# Mutating a minibinder against a DUF7344 protein

The target was the DUF7344 domain-containing protein from Saliphagus sp. LR7.

Target sequence: MTLDHRTGSTELVLELVTDQYRRKALQHLIDADEQAVHLEELVEGVAETGVHPLTKQDSSPPVVESSPRDRLRLLLHHSHLPKLDEADVIEYDIRSETIRYHSTPHLEKLVAFINSELE

Starting binder sequence: NNSEKLVIELIKVFREIQRLTKERKGFSEEEGKKYFKKKFPGLSDSLLSAFISFYFKVFKPEEQQ

This is the structural model for those sequences.
């Protein structure tokens, strides 16, 4: 039996793994081996997986023309990282745009299962 | 996308295992596989079986004994 301090946050952990970009961001942070990661590094890492937000292509034209990478950065900064921070999976310093991952073994195992079985 | 739909379904399986475990004080991994094959026909047998085995190995190791 693993430590049970994760059972109180199981519902939140399940919600964290539903979004594909959030899962890819988590994998990047897990692979960073507890090193602090800057937002631009994370954006690059997630972008290298070949998955970008396609909202411009889904008939939601922007008021300002922005690249798919810029869209990904905005989603990470305003949505995904705050959700991970709220769950205490990461510490996100908005001013320095620096992320530090906190080891969460049950989450890591769940992400690994999803990646291996649903890739 | 399809992978997000499958993840949502797996979360439903996860919650159902937790509910049944609370109500029955647990059930075997084998009982779970038979039950969930009937309840979640949209999930392939192999994916469902793998997830249930994963659940009991990682989240409820004492429940599968």
């Amino acid at each position: 039996m693993t430590l049970d301090h994760r059972t109180g946050s199981t519902e939140l952990v399940l919600e964290l793994v539903t979004d594909q970009y959030r899962r890819k961001a988590l994998q990047h942070l897990i692979d960073a081996d507890e090193q602090a990661v800057h937002l631009e590094e994370l954006v690059e890492g997630v972008a290298e997986t070949g998955v970008h937000p396609l909202t411009k292509q889904d008939s939601s034209p922007p008021v300002v023309e922005s690249s798919p990478r810029d869209r990904l950065r905005l989603l990470l900064h305003h949505s995904h990282l705050p959700k991970l921070d709220e769950a205490d999976v990461i510490e996100y310093d908005i001013r320095s745009e620096t992320i530090r991952y906190h080891s969460t073994p049950h989450l890591e195992k769940l992400v690994a299962f999803i990646n291996s079985e649903l890739e | 996308n399809n992978s997000e739909k499958l993840v949502i379904e797996l979360i439903k399986v996860f919650r159902e295992i937790q509910r049944l475990t609370k109500e029955r004080k647990g059930f075997s991994e084998e009982e779970g596989k038979k039950y969930f094959k009937k309840k979640f026909p949209g999930l392939s047998d192999s994916l469902l079986s793998a997830f249930i085995s994963f659940y009991f190995k990682v989240f409820k190791p004492e429940e599968q004994q």

All structures and binding outcomes here were computed, and none was measured experimentally.

## Phe54→Met, Val58→Leu, Glu62→Val

The mutant with Phe54→Met, Val58→Leu and Glu62→Val was predicted to bind far more weakly than the starting design. In the binder's third helix, Phe54 had rested against target Lys109, Leu110 and Phe113, and Val58 against target Lys109, while Glu62 had no lasting partner. The mutant could not be placed reliably. Losing the aromatic ring was a plausible cause, though not an isolated one.

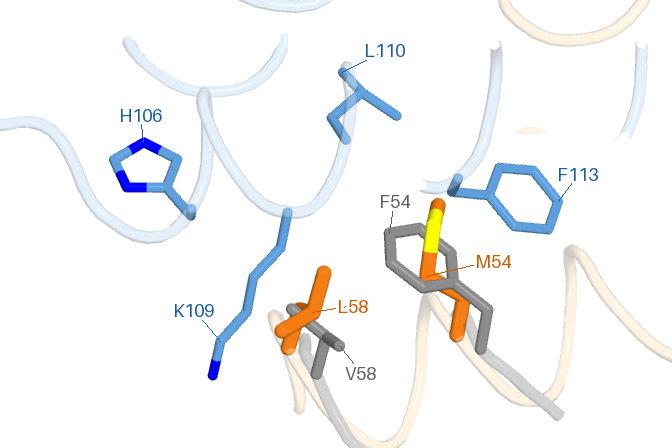
Phe54→Met and Val58→Leu beside target Lys109, Leu110 and Phe113, with old side chains gray, new ones orange and target residues blue. Only one of the repeated predictions is pictured each time, with dashes for its possible hydrogen bonds; only those that persist from model to model count as bonds in the text.

## Ile11→Val, Arg15→His, Phe54→Tyr

For Ile11→Val, Arg15→His and Phe54→Tyr, binding was expected to be far weaker than the starting design's. In the binder's first helix, Ile11 had touched target Leu14, and Arg15 had formed a salt bridge with target Glu11. No dependable pose emerged. The smaller valine, the mostly uncharged histidine or tyrosine's added hydroxyl could each have contributed.

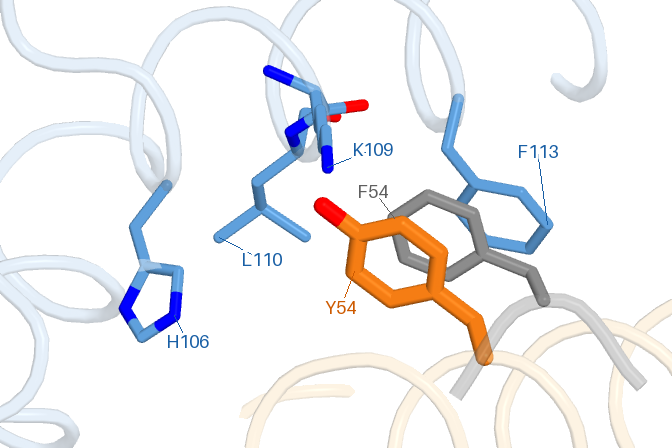
Phe54→Tyr near target His106, Lys109, Leu110 and Phe113.

## Gln18→Lys

With Gln18→Lys, the binder was predicted to hold the target about as before. Binder Gln18 had only grazed target Thr10, whereas lysine formed a salt bridge with target Glu11, and the first helix gained packing elsewhere. The new charge pair perhaps only repaid the cost of shedding water. The starting design was retained.

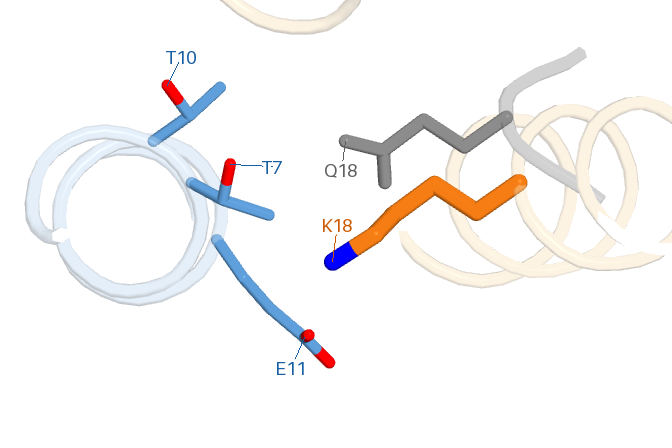
Gln18→Lys beside target Thr7, Thr10 and Glu11.

## Ser3→Ala, Ala50→Phe

Against the starting design, the Ser3→Ala and Ala50→Phe mutant had far weaker predicted binding. Binder Ser3 had brushed target Arg23 and Leu118, and binder Ala50 had sat against target Phe113. A rigid ring at position 50 may have crowded that surface, but the mutant's placement was uncertain and neither mutation was tried alone.

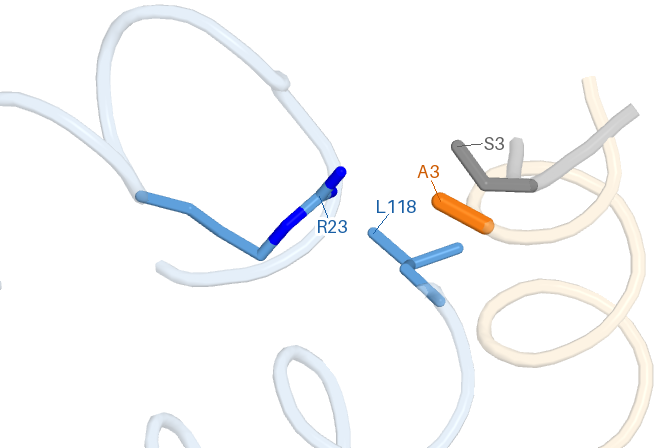
Ser3→Ala near target Arg23 and Leu118.

## Glu4→Arg, Val7→Ile, Ala50→Lys

For Glu4→Arg, Val7→Ile and Ala50→Lys, binding was expected to be stronger, making this the best design so far. Binder Glu4 had hydrogen-bonded to the backbone of target Gln20 but lay near the similarly negative target Asp19. Arginine had no stable contact, yet presumably relieved that repulsion. Binder Lys50 kept the contact with target Phe113 and added packing and a salt bridge with target Glu117, a good use of a flexible chain with a charged tip.

The binder also shifted. Its Val7 had touched target Val17, Thr18 and Ile114, of which isoleucine kept only Ile114, while binder Leu10 settled onto target Phe113, Ile114 and Leu118. All three mutations were carried forward, their separate contributions unknown.

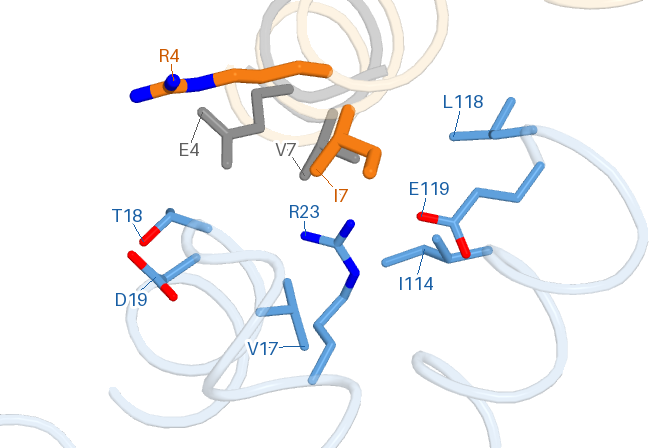
Val7→Ile and Glu4→Arg among target Val17, Thr18, Asp19, Arg23 and Ile114.

## Phe54→Tyr

With Phe54→Tyr alone, the binder was predicted to bind far less avidly than the best design so far. Tyrosine still lay against target Lys109, Leu110 and Phe113, and even hydrogen-bonded to the Leu110 backbone. However, the binder moved and its Leu10 lost its contacts. The hydroxyl probably fitted poorly in this largely nonpolar site, costing more than the hydrogen bond returned.

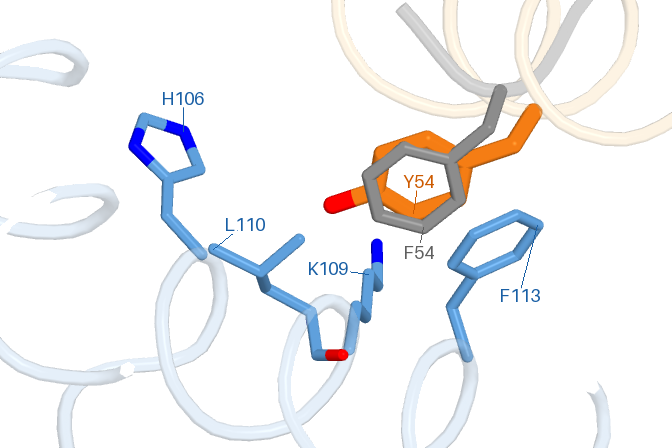
Phe54→Tyr beside target Lys109, Leu110 and Phe113.

## Ile8→Arg

The Ile8→Arg mutant and the best design so far were predicted to bind about equally. Binder Ile8 had lacked a regular partner, and arginine formed a salt bridge with target Glu15. Packing elsewhere was both gained and lost. Once again, an extra charge pair on the first helix brought no net benefit, and the mutation was dropped.

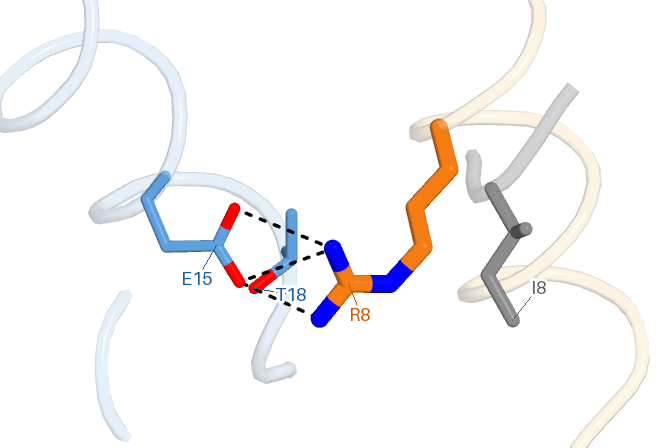
Ile8→Arg near target Glu15 and Thr18.

## Phe54→Leu, Phe59→Tyr

For Phe54→Leu with Phe59→Tyr, expected binding fell far below that of the best design so far. Binder Leu54 reached target Leu110 and Phe113 but no longer Lys109. Binder Phe59 had nestled against target Thr10, Val13 and His106, which tyrosine merely skimmed. Poorer packing at both positions likely outweighed the contacts gained nearby.

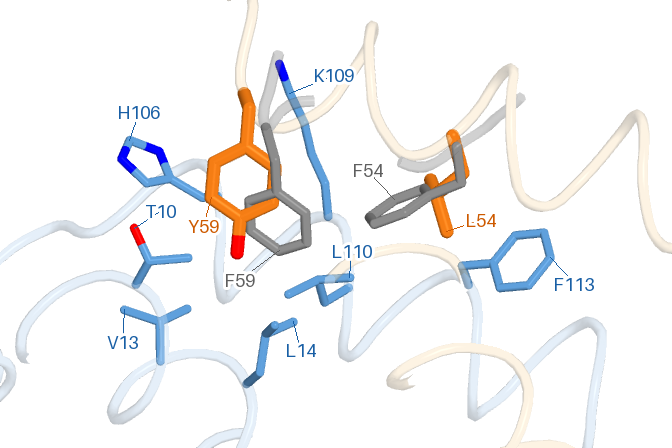
Phe59→Tyr and Phe54→Leu among target Thr10, Val13, His106, Lys109, Leu110 and Phe113.

## Gln18→Asn

With Gln18→Asn, the binder was predicted to bind less avidly than the best design so far. In that design, binder Gln18 hydrogen-bonded to target Glu11. Asparagine has the same amide on a chain one carbon shorter, and it made no lasting contact, apparently for lack of reach.

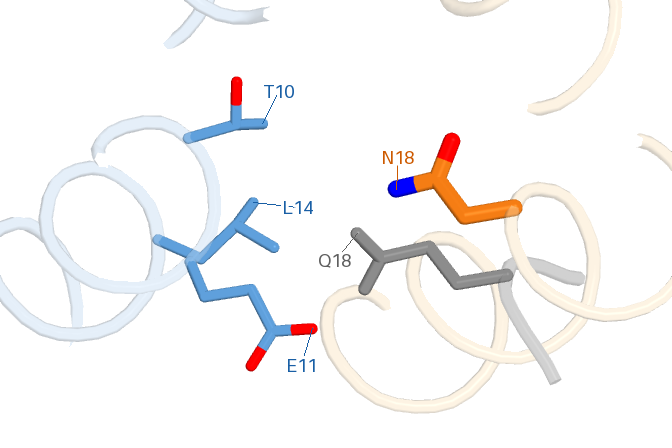
Gln18→Asn beside target Thr10, Glu11 and Leu14.

## Glu62→Ser

Compared with the best design so far, the Glu62→Ser mutant had much the same predicted affinity. Neither side chain engaged the target consistently. The binder shifted, gaining hydrogen bonds to the target backbone while its Leu10 lost packing, changes that may have cancelled out. Glutamate was kept.

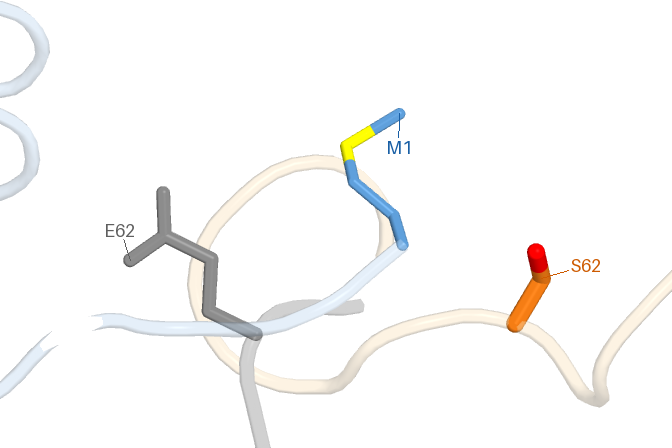
Glu62→Ser near target Met1, with the old binder laid onto the new pose.

## Phe14→Leu, Phe54→Leu, Phe59→Tyr

For Phe14→Leu, Phe54→Leu and Phe59→Tyr, binding was expected to be far weaker than that of the best design so far. Binder position 14 kept its contact with target Leu14. Binder Leu54 again missed target Lys109, and binder Tyr59 retained only target Thr10. Those two mutations had already fared as badly without Phe14→Leu, so they were the likelier cause.

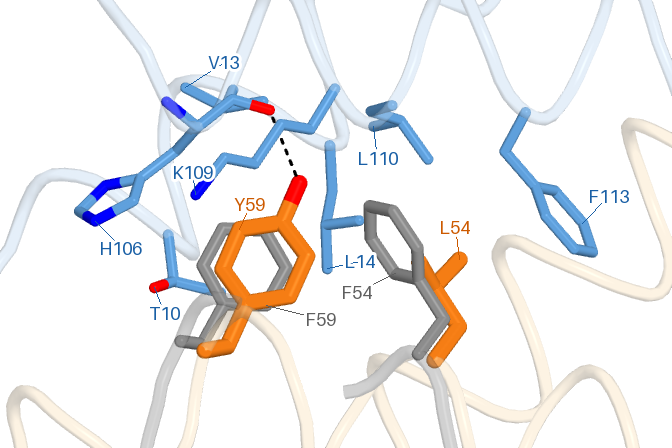
Phe59→Tyr and Phe54→Leu near target Thr10, Leu14, Lys109, Leu110 and Phe113.

## Ser46→Arg, Phe59→Leu

With Ser46→Arg and Phe59→Leu, the binder was predicted to bind more avidly, and both mutations joined the best design so far. Binder Ser46 had had no regular partner, whereas the long, positive arginine formed a salt bridge with target Glu117. Binder position 59 left target Thr10, Val13 and His106 for target Leu110, a natural hydrophobic match for leucine. As the pose shifted, binder Ile7 gained target Leu14 and Val17, binder Ser3 hydrogen-bonded to target Arg23, and binder Leu10 disengaged. Either mutation, or both, could have driven the gain.

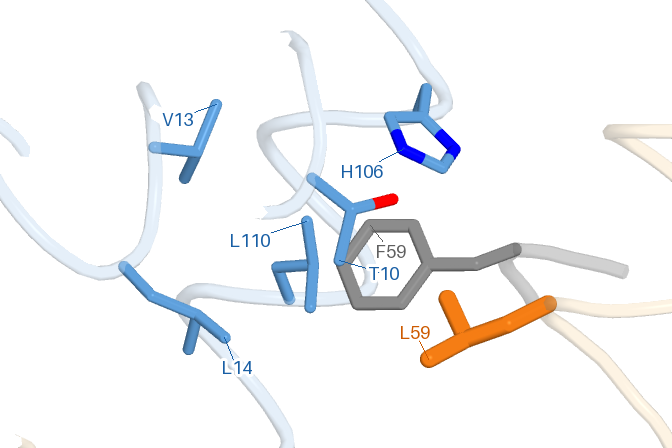
Phe59→Leu among target Thr10, Val13, His106 and Leu110.

## Leu59→Asn, Glu62→Leu, Glu63→Gln

Against the best design so far, the Leu59→Asn, Glu62→Leu and Glu63→Gln mutant was predicted to bind far more weakly. The binder's polar Asn59 lost the packing against target Leu110. Binder Glu62 had by now acquired a hydrogen bond to target His106 and a salt bridge with target Lys109, neither of which leucine could make. Binder Glu63 had only brushed target Thr10, so the other two mutations probably mattered more.

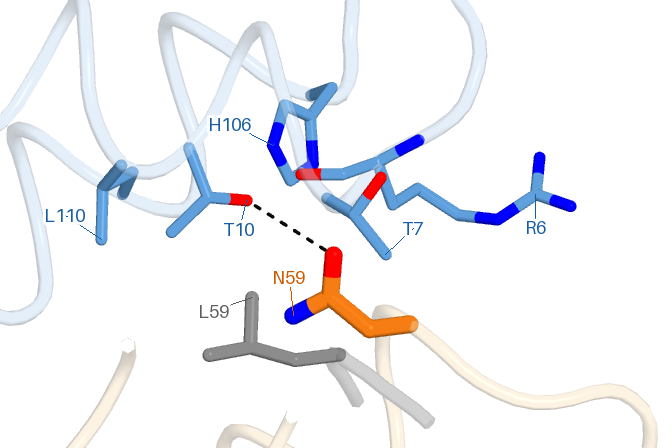
Leu59→Asn near target Arg6, Thr7, Thr10 and Leu110.

## Leu6→Asp

For Leu6→Asp, binding was expected to be stronger, and this mutant became the best design so far. Both side chains touched target Leu118. Elsewhere, binder Arg46 gained a hydrogen bond to the backbone of target Glu117, while binder Lys50 lost its salt bridge to that residue. These contacts did not clearly explain the improvement.

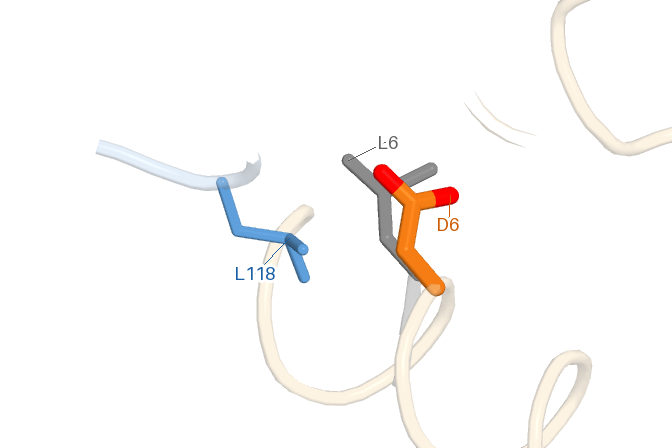
Leu6→Asp beside target Leu118.

## Phe54→Leu

With Phe54→Leu alone, the binder was predicted to bind less avidly than the best design so far. Leucine kept target Phe113 but lost target Lys109 and Leu110, and binder Glu62 lost its salt bridge, although binder Lys50 regained its own. Hydrophobicity alone seemed insufficient, with the broad ring needed to span this patch.

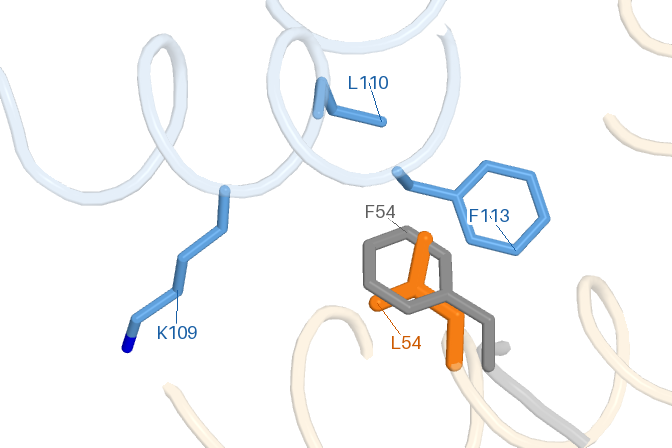
Phe54→Leu beside target Lys109, Leu110 and Phe113.

## Asn1→Gln, Val58→Tyr, Glu62→Trp

The Asn1→Gln, Val58→Tyr and Glu62→Trp mutant roughly matched the best design so far in predicted affinity and was not kept. Binder position 1 was marginal to the interface, and binder Tyr58 touched target Lys109 as valine had. Binder Trp62 replaced glutamate's polar bonds with packing against target His106, which, along with new contacts to target Thr10, may have compensated.

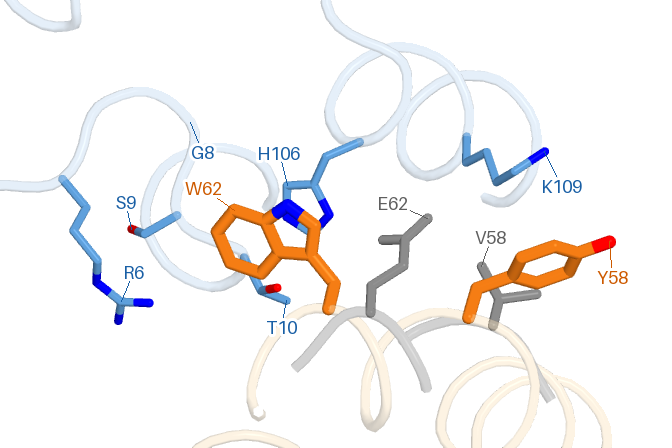
Glu62→Trp and Val58→Tyr near target Thr10, His106 and Lys109.

## Ser3→Val, Glu63→Leu

With Ser3→Val and Glu63→Leu, the binder was predicted to bind much as the best design so far did. Binder Val3 kept serine's contact with target Leu118 and added target Arg23, while the previously unengaged binder position 63 reached target Arg6. These contacts at the binder's ends were perhaps too exposed to matter, and neither mutation was kept.

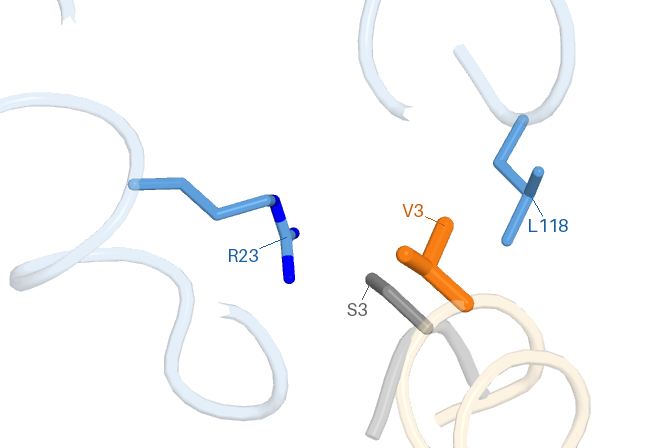
Ser3→Val beside target Arg23 and Leu118.

## The final design

The best design overall carried Glu4→Arg, Leu6→Asp, Val7→Ile, Ser46→Arg, Ala50→Lys and Phe59→Leu. It was predicted to bind far better than the starting design, with a confidently modelled interface.

Final sequence: NNSRKDIIELIKVFREIQRLTKERKGFSEEEGKKYFKKKFPGLSDRLLSKFISFYFKVLKPEEQQ

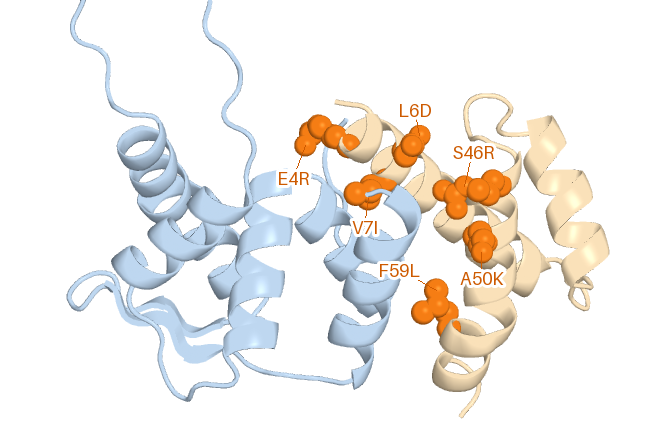
The final complex, with the target pale blue, the binder pale orange and side chains that differ from the start as orange spheres.

## What this target wanted from a binder

The predictions favored a hydrophobic core built on binder Phe54, spanning target Lys109, Leu110 and Phe113. Around it, binder Leu47, Phe51, Val58 and Leu59 met target Leu118, Phe113, Lys109 and Leu110, respectively. On the binder's first helix, nonpolar Ile7, Ile11 and Phe14 covered the target helix from Thr10 to Thr18, with Ile7 also reaching target Ile114 and Leu118.

Around that core, the favored design had complementary charges: binder Arg15 facing target Glu11 and Glu15, binder Arg46 and Lys50 by target Glu117, and binder Glu62 by target Lys109. Aspartate was preferred to leucine at binder position 6, for unclear reasons.

The predictions disfavored tyrosine or leucine at binder position 54 and shortening binder Gln18. Combined mutations also argued, less certainly, against a polar group at binder position 59, a bulky ring at 50 and a negative charge at 4. Extra salt bridges from binder positions 8 and 18 brought no predicted gain.